Designing a nanobody against a DUF4286 family protein

How can one binder satisfy a surface that mixes charged side chains, nonpolar groups and exposed backbone? Covering nonpolar surface is generally favorable, but polar groups that lose their water need new partners. That is the problem at this site, formed mostly by helices and loops, on a DUF4286 family protein from a Chloroflexota bacterium.

Target sequence: MAKYVFVVLSNSVSDDVDDEFNEWYSGIHVPDFLQFDSVLSARRFTRAEHQFLPSDDALGRRYLAIYEVETDDPAALFEDVHAARVDGRIRPTETIQRDPPPITMLFELTEGPVS

Starting nanobody: EVQLVESGGGLVQAGGSLGLSCSASGLTFSRNIMGWYRQAPGKQREFVARISPYGTTTYADTVKGRFTISRDNAKNTVYLQMNSLKPEDTAVYYCSSFGLYDPDYWGQGTLVTVSS

Folding the sequences together gives this model.
């Protein structure tokens, strides 16, 4: 099976719902994603104040979720995720910013860990 | 604001065909699962068909082989081609949208009447 990280960059709709957004993300959304056998673990991050460069090339998202995924068929996994959203096994929130939408990307492991 | 607007409903004789369309605005259409549901008078809303962002389709058993769902992401439109219509297909047909990070969205519905 190949190894991947599924990356989601997102914002809450506003600062006054940040606590609710983070409670949903950690307490509801992440466990819902971990239901899939191919999804092995999840970590969540908040954009740090200090960045490597003082660049204006920010992705415009404050929150990052990284899911570790092992599967022979990522297309099938994602179709199962879509089905789970429709049938209520993945529960949504009104607190996530949809415009601009979350950025999602699947990256395949090339090398690692390196030490 | 998100809007889903169905069109193409009407009166058709049994055995006939009818094409429905649903135009979406105010959402990132290509990211969402699009679907069709229907509700006959006095009955609960029931699933008809859905299509994923990659085009994978799922159908209710009662319509398999007769109905075809498709999508055109460039036009933000989902279609339902209904063939071999039966009086039992008479219902208000609703367009729906489901996104991993969106709420559920529903259209206002379009009436399909199949006469014997």
């Amino acid at each position: 099976m190949a190894k991947y990280v599924f990356v989601v960059l997102s914002n809450s709709v506003s600062d006054d719902v940040d606590d609710e957004f983070n409670e949903w993300y950690s307490g509801i959304h992440v466990p819902d994603f971990l239901q899939f056998d191919s999804v092995l673990s999840a970590r969540r991050f908040t954009r740090a104040e200090h960045q490597f460069l003082p660049s204006d090339d920010a992705l415009g998202r404050r929150y990052l979720a990284i899911y570790e995924v092992e599967t022979d068929d990522p297309a099938a996994l994602f179709e199962d995720v879509h089905a789970a959203r429709v049938d209520g096994r993945i529960r949504p929130t009104e607190t996530i910013q949809r415009d601009p939408p979350p950025i999602t990307m699947l990256f395949e492991l090339t090398e690692g860990p390196v030490s | 604001e998100v809007q889903l607007v169905e069109s193409g409903g009407g009166l058709v004789q049994a055995g006939g065909s009818l094409g429905l369309s649903c135009s979406a605005s105010g959402l990132t259409f290509s990211r969402n699962i699009m679907g069709w549901y229907r509700q006959a008078p006095g009955k609960q809303r029931e699933f008809v068909a859905r299509i994923s962002p990659y085009g994978t389709t799922t159908y209710a058993d009662t319509v398999k082989g007769r109905f075809t769902i498709s999508r055109d992401n460039a036009k933000n439109t989902v279609y339902l081609q209904m063939n071999s219509l039966k009086p039992e297909d008479t219902a208000v047909y609703y367009c729906s949208s489901f996104g991993l990070y969106d709420p559920d969205y529903w259209g206002q519905g379009t009436l399909v009447t199949v006469s014997s």

All structures and changes in binding here come from computation, not measurement. Numbering runs sequentially along each chain rather than by an antibody scheme, and residues belong to the nanobody unless marked as the target's. Each design is made from, and compared with, the current lead, initially the starting nanobody.

1. Should the design with I33N and D102N be considered a downgrade from the current lead? Result: Yes, a predicted downgrade. In CDR1, N33 still lies against target H82 and V86 and adds a hydrogen bond to that histidine's backbone. In CDR3, N102 keeps a backbone hydrogen bond to target R85 but loses the aspartate's salt bridge and packing with target R98. The lost charge may outweigh the new bond, though neither substitution is tested alone.

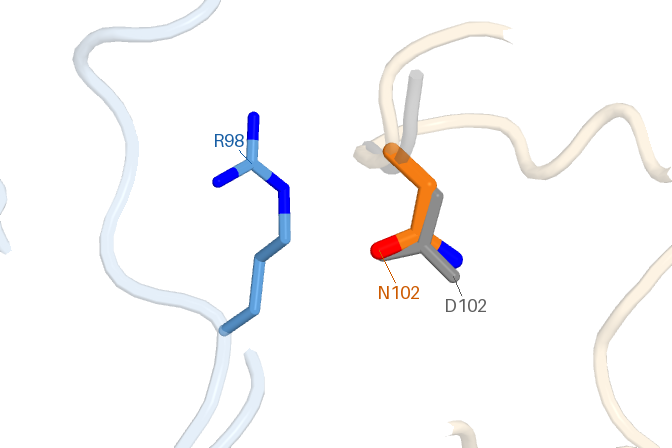
D102N is shown near target R98, with the old side chain gray, the new one orange and the target blue. Dashes in these pictures mark polar contacts in a single prediction; some don't hold up in repeat predictions, and the text doesn't count them.

2. Is the design with P53A, L100K and D102F a gain or a loss for binding? Result: Seemingly a large loss, as modelled. In the current lead, P53 of CDR2 touches target H82, L100 of CDR3 sits among target H29, F33 and I90, and D102 pairs with target R98. The new design cannot be placed reliably on the target. Putting a charged lysine in leucine's largely nonpolar surroundings is one plausible cause.

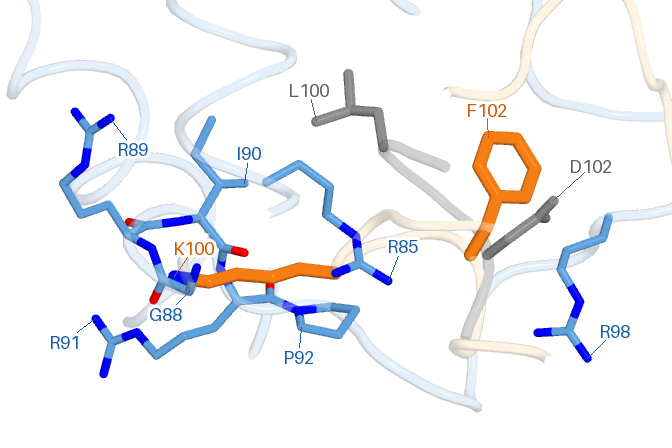
L100K and D102F are overlaid on the earlier pose, near target R85, I90, P92 and R98.

3. A quick check on I33L, F98Y and D102V: gain, loss or wash? Result: A large predicted loss. L33 keeps isoleucine's contact with target H82 but not V86, while Y98 in CDR3 meets target V86 as phenylalanine does. V102 only grazes target R85 and R98, giving up the hydrogen bond and salt bridge. R31 also lets go of target P101 and P102, so the damage may be spread over several loops.

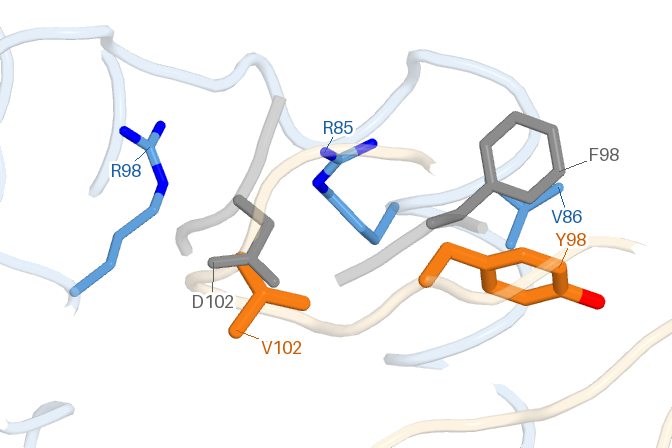
D102V and F98Y are shown with target R85, V86 and R98.

4. Is the design with R31W, T56Y and D102W expected to bind worse? Result: No, better by prediction, and all three substitutions enter the current lead. W31 in CDR1 rests on target P101 and P102, whereas arginine touches the first and bonds to the second's backbone. Y56 in CDR2 stays against target E79 without threonine's hydrogen bond. W102 gives up the salt bridge but covers target I96, R98 and P102 and bonds to the backbone of target I96. Broad rings plausibly suit this proline-rich loop, although no single substitution can take the credit.

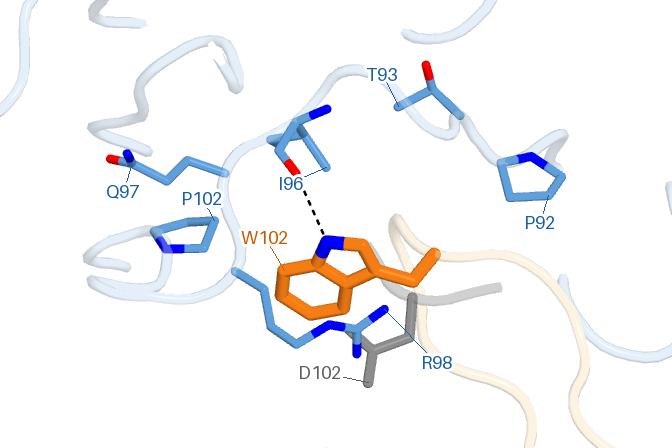
D102W is shown with target P92, T93, I96, Q97, R98 and P102.

5. Should Y101Q be considered a downgrade? Result: Yes, a severe computed downgrade. Y101 in CDR3 nestles against target H29, I96 and P102, and its backbone bonds to that of target T93. With glutamine, no dependable bound structure emerges. This lone substitution suggests that the ring is an anchor that a flexible amide cannot replace.

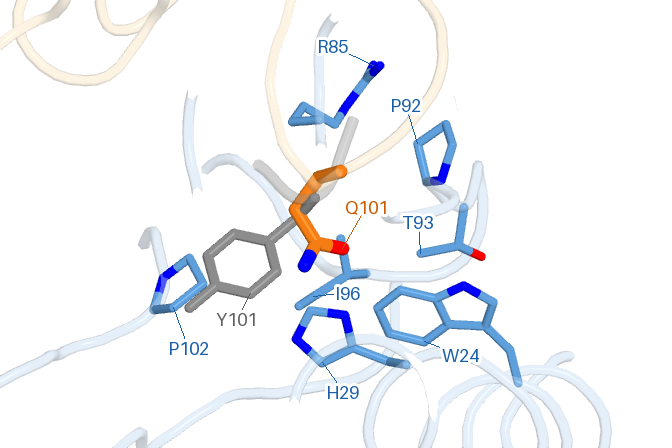
Y101Q is overlaid on the earlier pose, near target W24, H29, T93, I96 and P102.

6. Would you call S52G a gain or a loss for binding? Result: A large loss, according to the prediction. S52 in CDR2 hydrogen-bonds to target E79, whereas glycine makes no lasting contact, and F98 also parts from target R85. The hydroxyl is probably a valuable partner for the carboxylate, and glycine may loosen the loop as well.

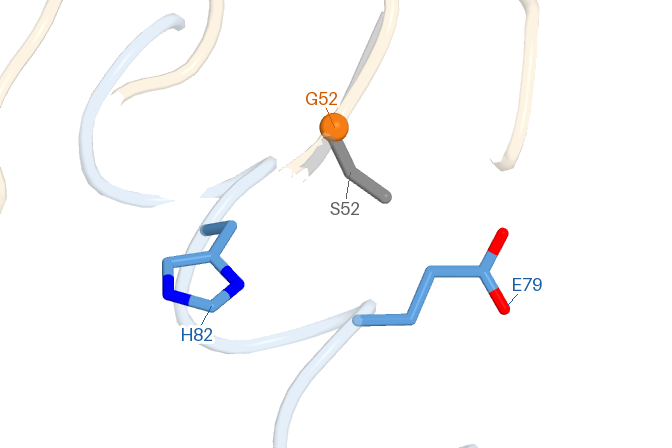
S52G is shown with target E79 and H82.

7. N32Y with I33V: gain, loss or wash? Result: A predicted gain, and both are carried forward. In CDR1, N32 has no stable partner on the target, but the longer tyrosine reaches target R98 with a hydrogen bond. V33 preserves the packing against target H82 and V86, and L100 regains contact with target H29. The added bond is a reasonable explanation, but the smaller valine may contribute too.

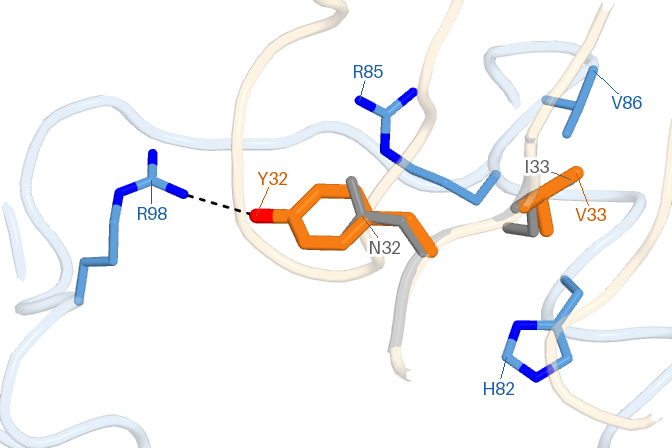
I33V and N32Y are shown with target H82, R85, V86 and R98.

8. Is the design with W31N, Y32N and W102P expected to bind worse? Result: Yes, far worse in the model. The asparagines lose the packing on target P101 and P102 and the tyrosine's bond to target R98. The new proline touches target P92 and makes a backbone hydrogen bond to target R98, but lacks tryptophan's broad packing and its bonds to target R85 and I96. Removing so much aromatic surface likely leaves this target loop poorly covered.

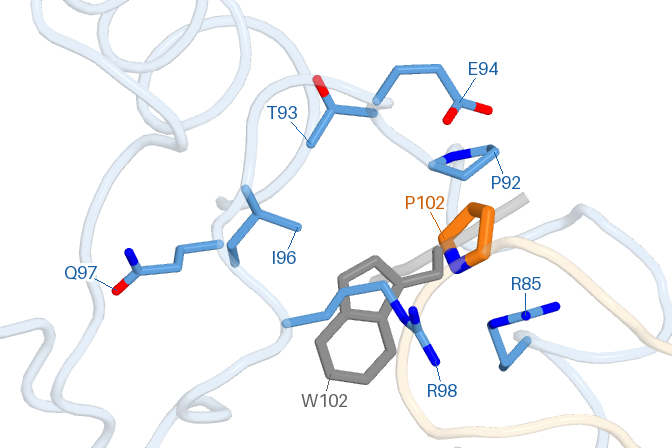
W102P is shown with target R85, P92, I96 and R98.

9. Do Y32T and P103A together amount to a downgrade? Result: Yes, a modelled downgrade. T32 lacks the tyrosine's hydrogen bond to target R98. In CDR3, P103 lies against target T93 and E94, while alanine only brushes target R85, P92 and E94. Shorter reach at one position or lost rigidity at the other could be responsible.

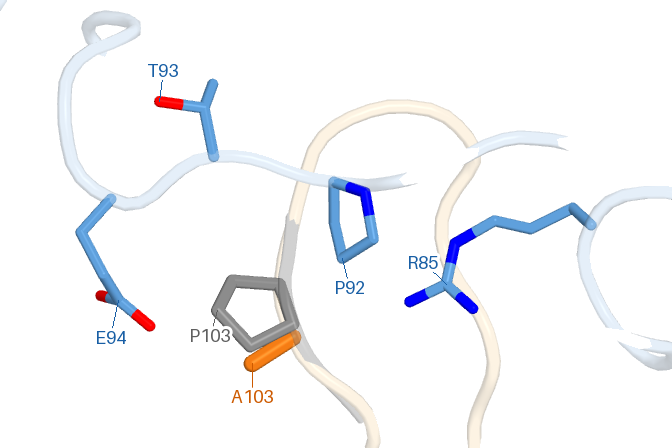
P103A is shown with target R85, P92, T93 and E94.

10. Is Y101Q with W102Q a gain or a loss for binding? Result: Seemingly a heavy loss, as computed. The two CDR3 rings together cover target H29, I96, R98 and P102, and the glutamine pair yields no trustworthy placement. Y101Q alone does likewise in design 5, so this says little about W102Q itself.

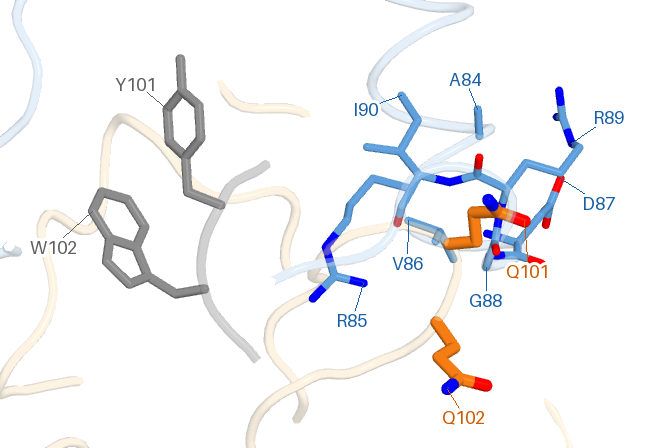
Y101Q and W102Q are overlaid on the earlier pose, near target R85, V86 and I90.

11. A quick check on Y101M and P103D: gain, loss or wash? Result: A large computed loss. The substitutions remove the ring that meets target H29, I96 and P102 and the proline beside target T93 and E94. No reliable complex is found, so new contacts cannot be read. Methionine may be a poor stand-in for a flat ring, or aspartate may be repelled by target E94.

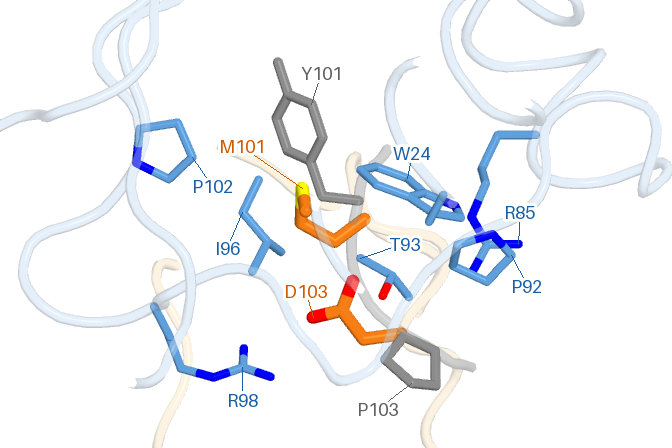
Y101M and P103D are overlaid on the earlier pose, near target W24, T93, I96 and P102.

12. Is the G26D design expected to bind worse? Result: No, it is predicted to bind better, and becomes the current lead. G26 in CDR1 scarcely reaches target R98, while aspartate forms both a salt bridge and a backbone hydrogen bond with it. Y105 loses its bond to that arginine, but framework V2 now lies against it, T28 meets target P101, and W31 extends to target T104. Pairing the charges appears to settle the surrounding region onto the target.

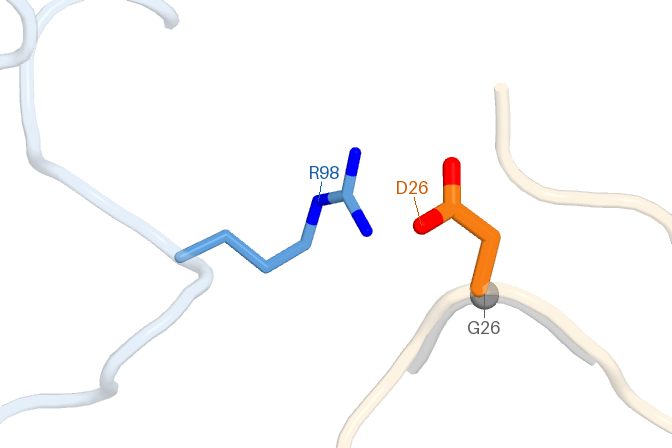
G26D is shown with target R98.

13. Should the design with S52Y, G99Y and W102K count as a downgrade? Result: Yes, a steep predicted downgrade. In the current lead, S52 bonds to target E79, the backbone of G99 in CDR3 bonds to target R85, and W102 covers target I96, R98, P101 and P102. The new design has no credible bound arrangement. Tyrosines may crowd the two small positions, and lysine brings positive charge near the target's arginines, but these effects cannot be separated.

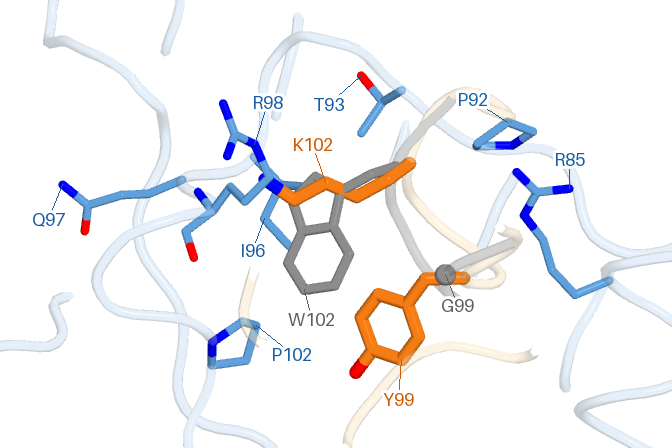
W102K and G99Y are overlaid on the earlier pose, near target R85, I96, R98 and P102.

14. Would you judge S52A with L100F a gain or a loss? Result: Seemingly a loss in predicted binding. F100 keeps leucine's contacts with target H29 and I90 and adds target F33, V81 and R85, but A52 cannot hydrogen-bond to target E79. Around target R98, Y32 and Y105 gain bonds while D26 loses its backbone bond and V2 its contact. The missing serine hydroxyl is a likely cost, consistent with design 6, though the bulkier phenylalanine may also shift the fit.

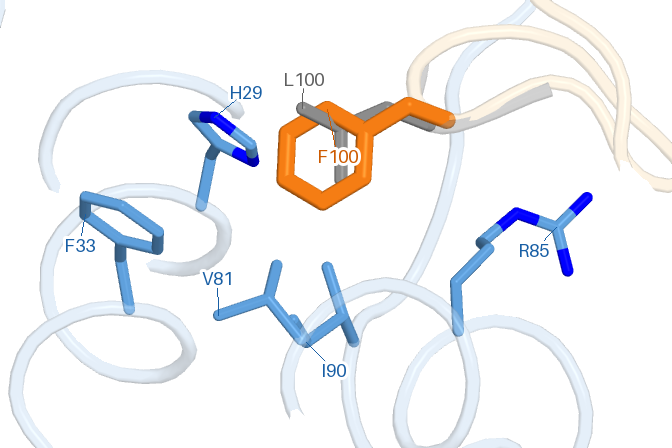
L100F is shown with target H29, F33, V81, R85 and I90.

15. Y54H with F98L: gain, loss or wash? Result: A modelled loss. Position 54 in CDR2 only skims target E79 with either ring. L98 keeps the contact with target V86 and adds target R85. Elsewhere, L100 gains target V81 and R85 but leaves target H29, V33 leaves target V86, and W102 leaves target P101. These mixed changes do not clearly explain the outcome.

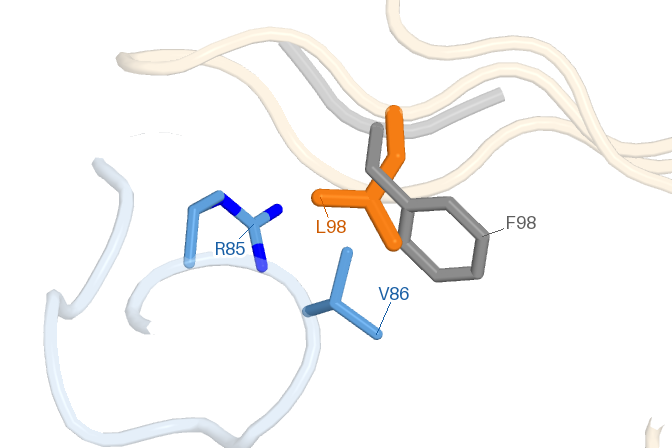
F98L is shown with target R85 and V86.

16. Is the design with F98A and W102D expected to bind worse? Result: Yes, worse by prediction. A98 hardly reaches target V86, which phenylalanine covers, and D102 retains only the backbone bond to target R85. Its original salt bridge to target R98 does not return, perhaps because D26 now pairs with that arginine. Extra contacts from L100 and Y101 apparently cannot make up for the missing rings.

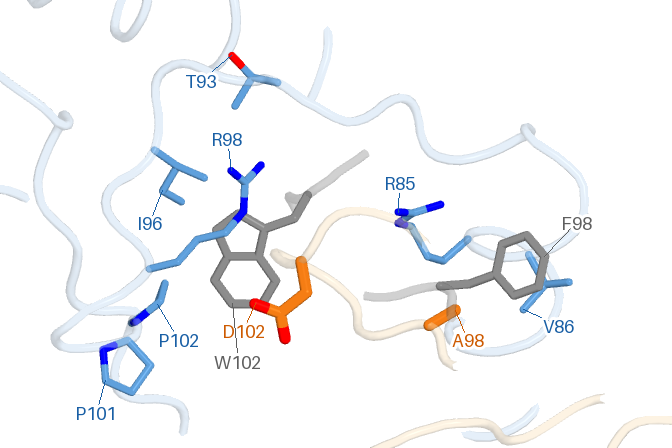
W102D and F98A are shown with target R85, V86, I96, R98, P101 and P102.

Design 12 is the best overall. It carries G26D, R31W, N32Y, I33V, T56Y and D102W, has a confidently modelled interface, and is predicted to bind far better than the starting nanobody.

Final sequence: EVQLVESGGGLVQAGGSLGLSCSASDLTFSWYVMGWYRQAPGKQREFVARISPYGYTTYADTVKGRFTISRDNAKNTVYLQMNSLKPEDTAVYYCSSFGLYWPDYWGQGTLVTVSS

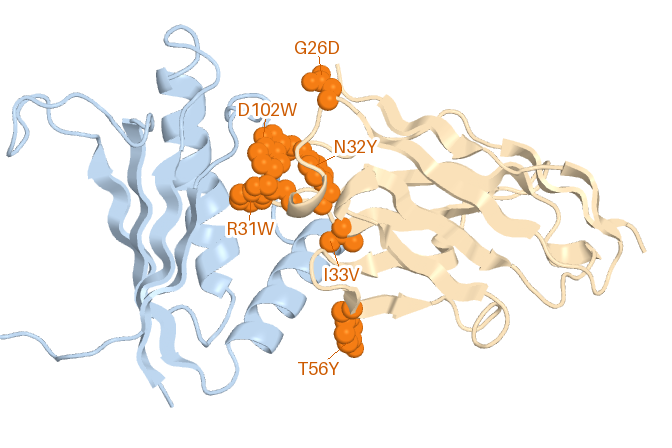
The whole final complex shows the target in pale blue and the nanobody in pale orange, with side chains that differ from the start as orange spheres.

What does this target want from a binder? The predictions favor aromatic side chains along its proline-rich loop. Y101, against target W24, H29, I96 and P102, has the clearest support, while W31 and W102 are supported only in combination with other substitutions. They also favor well-placed polar partners for the target's charges: an acid at 26 for target R98 and a small hydroxyl at 52 for target E79. D104, never varied, pairs with target R85, which also bonds to the G99 backbone. V33 and F98 cover target V86, L100 meets target H29 and I90, and P103 lies against target E94.

The predictions argue against trading the rings for small or polar side chains and against removing the hydroxyl at 52. More tentatively, they disfavor lysine at 100 or 102, bulk at 99 and aspartate at 103. An added contact is worth pursuing only if the rest of the modelled interface holds.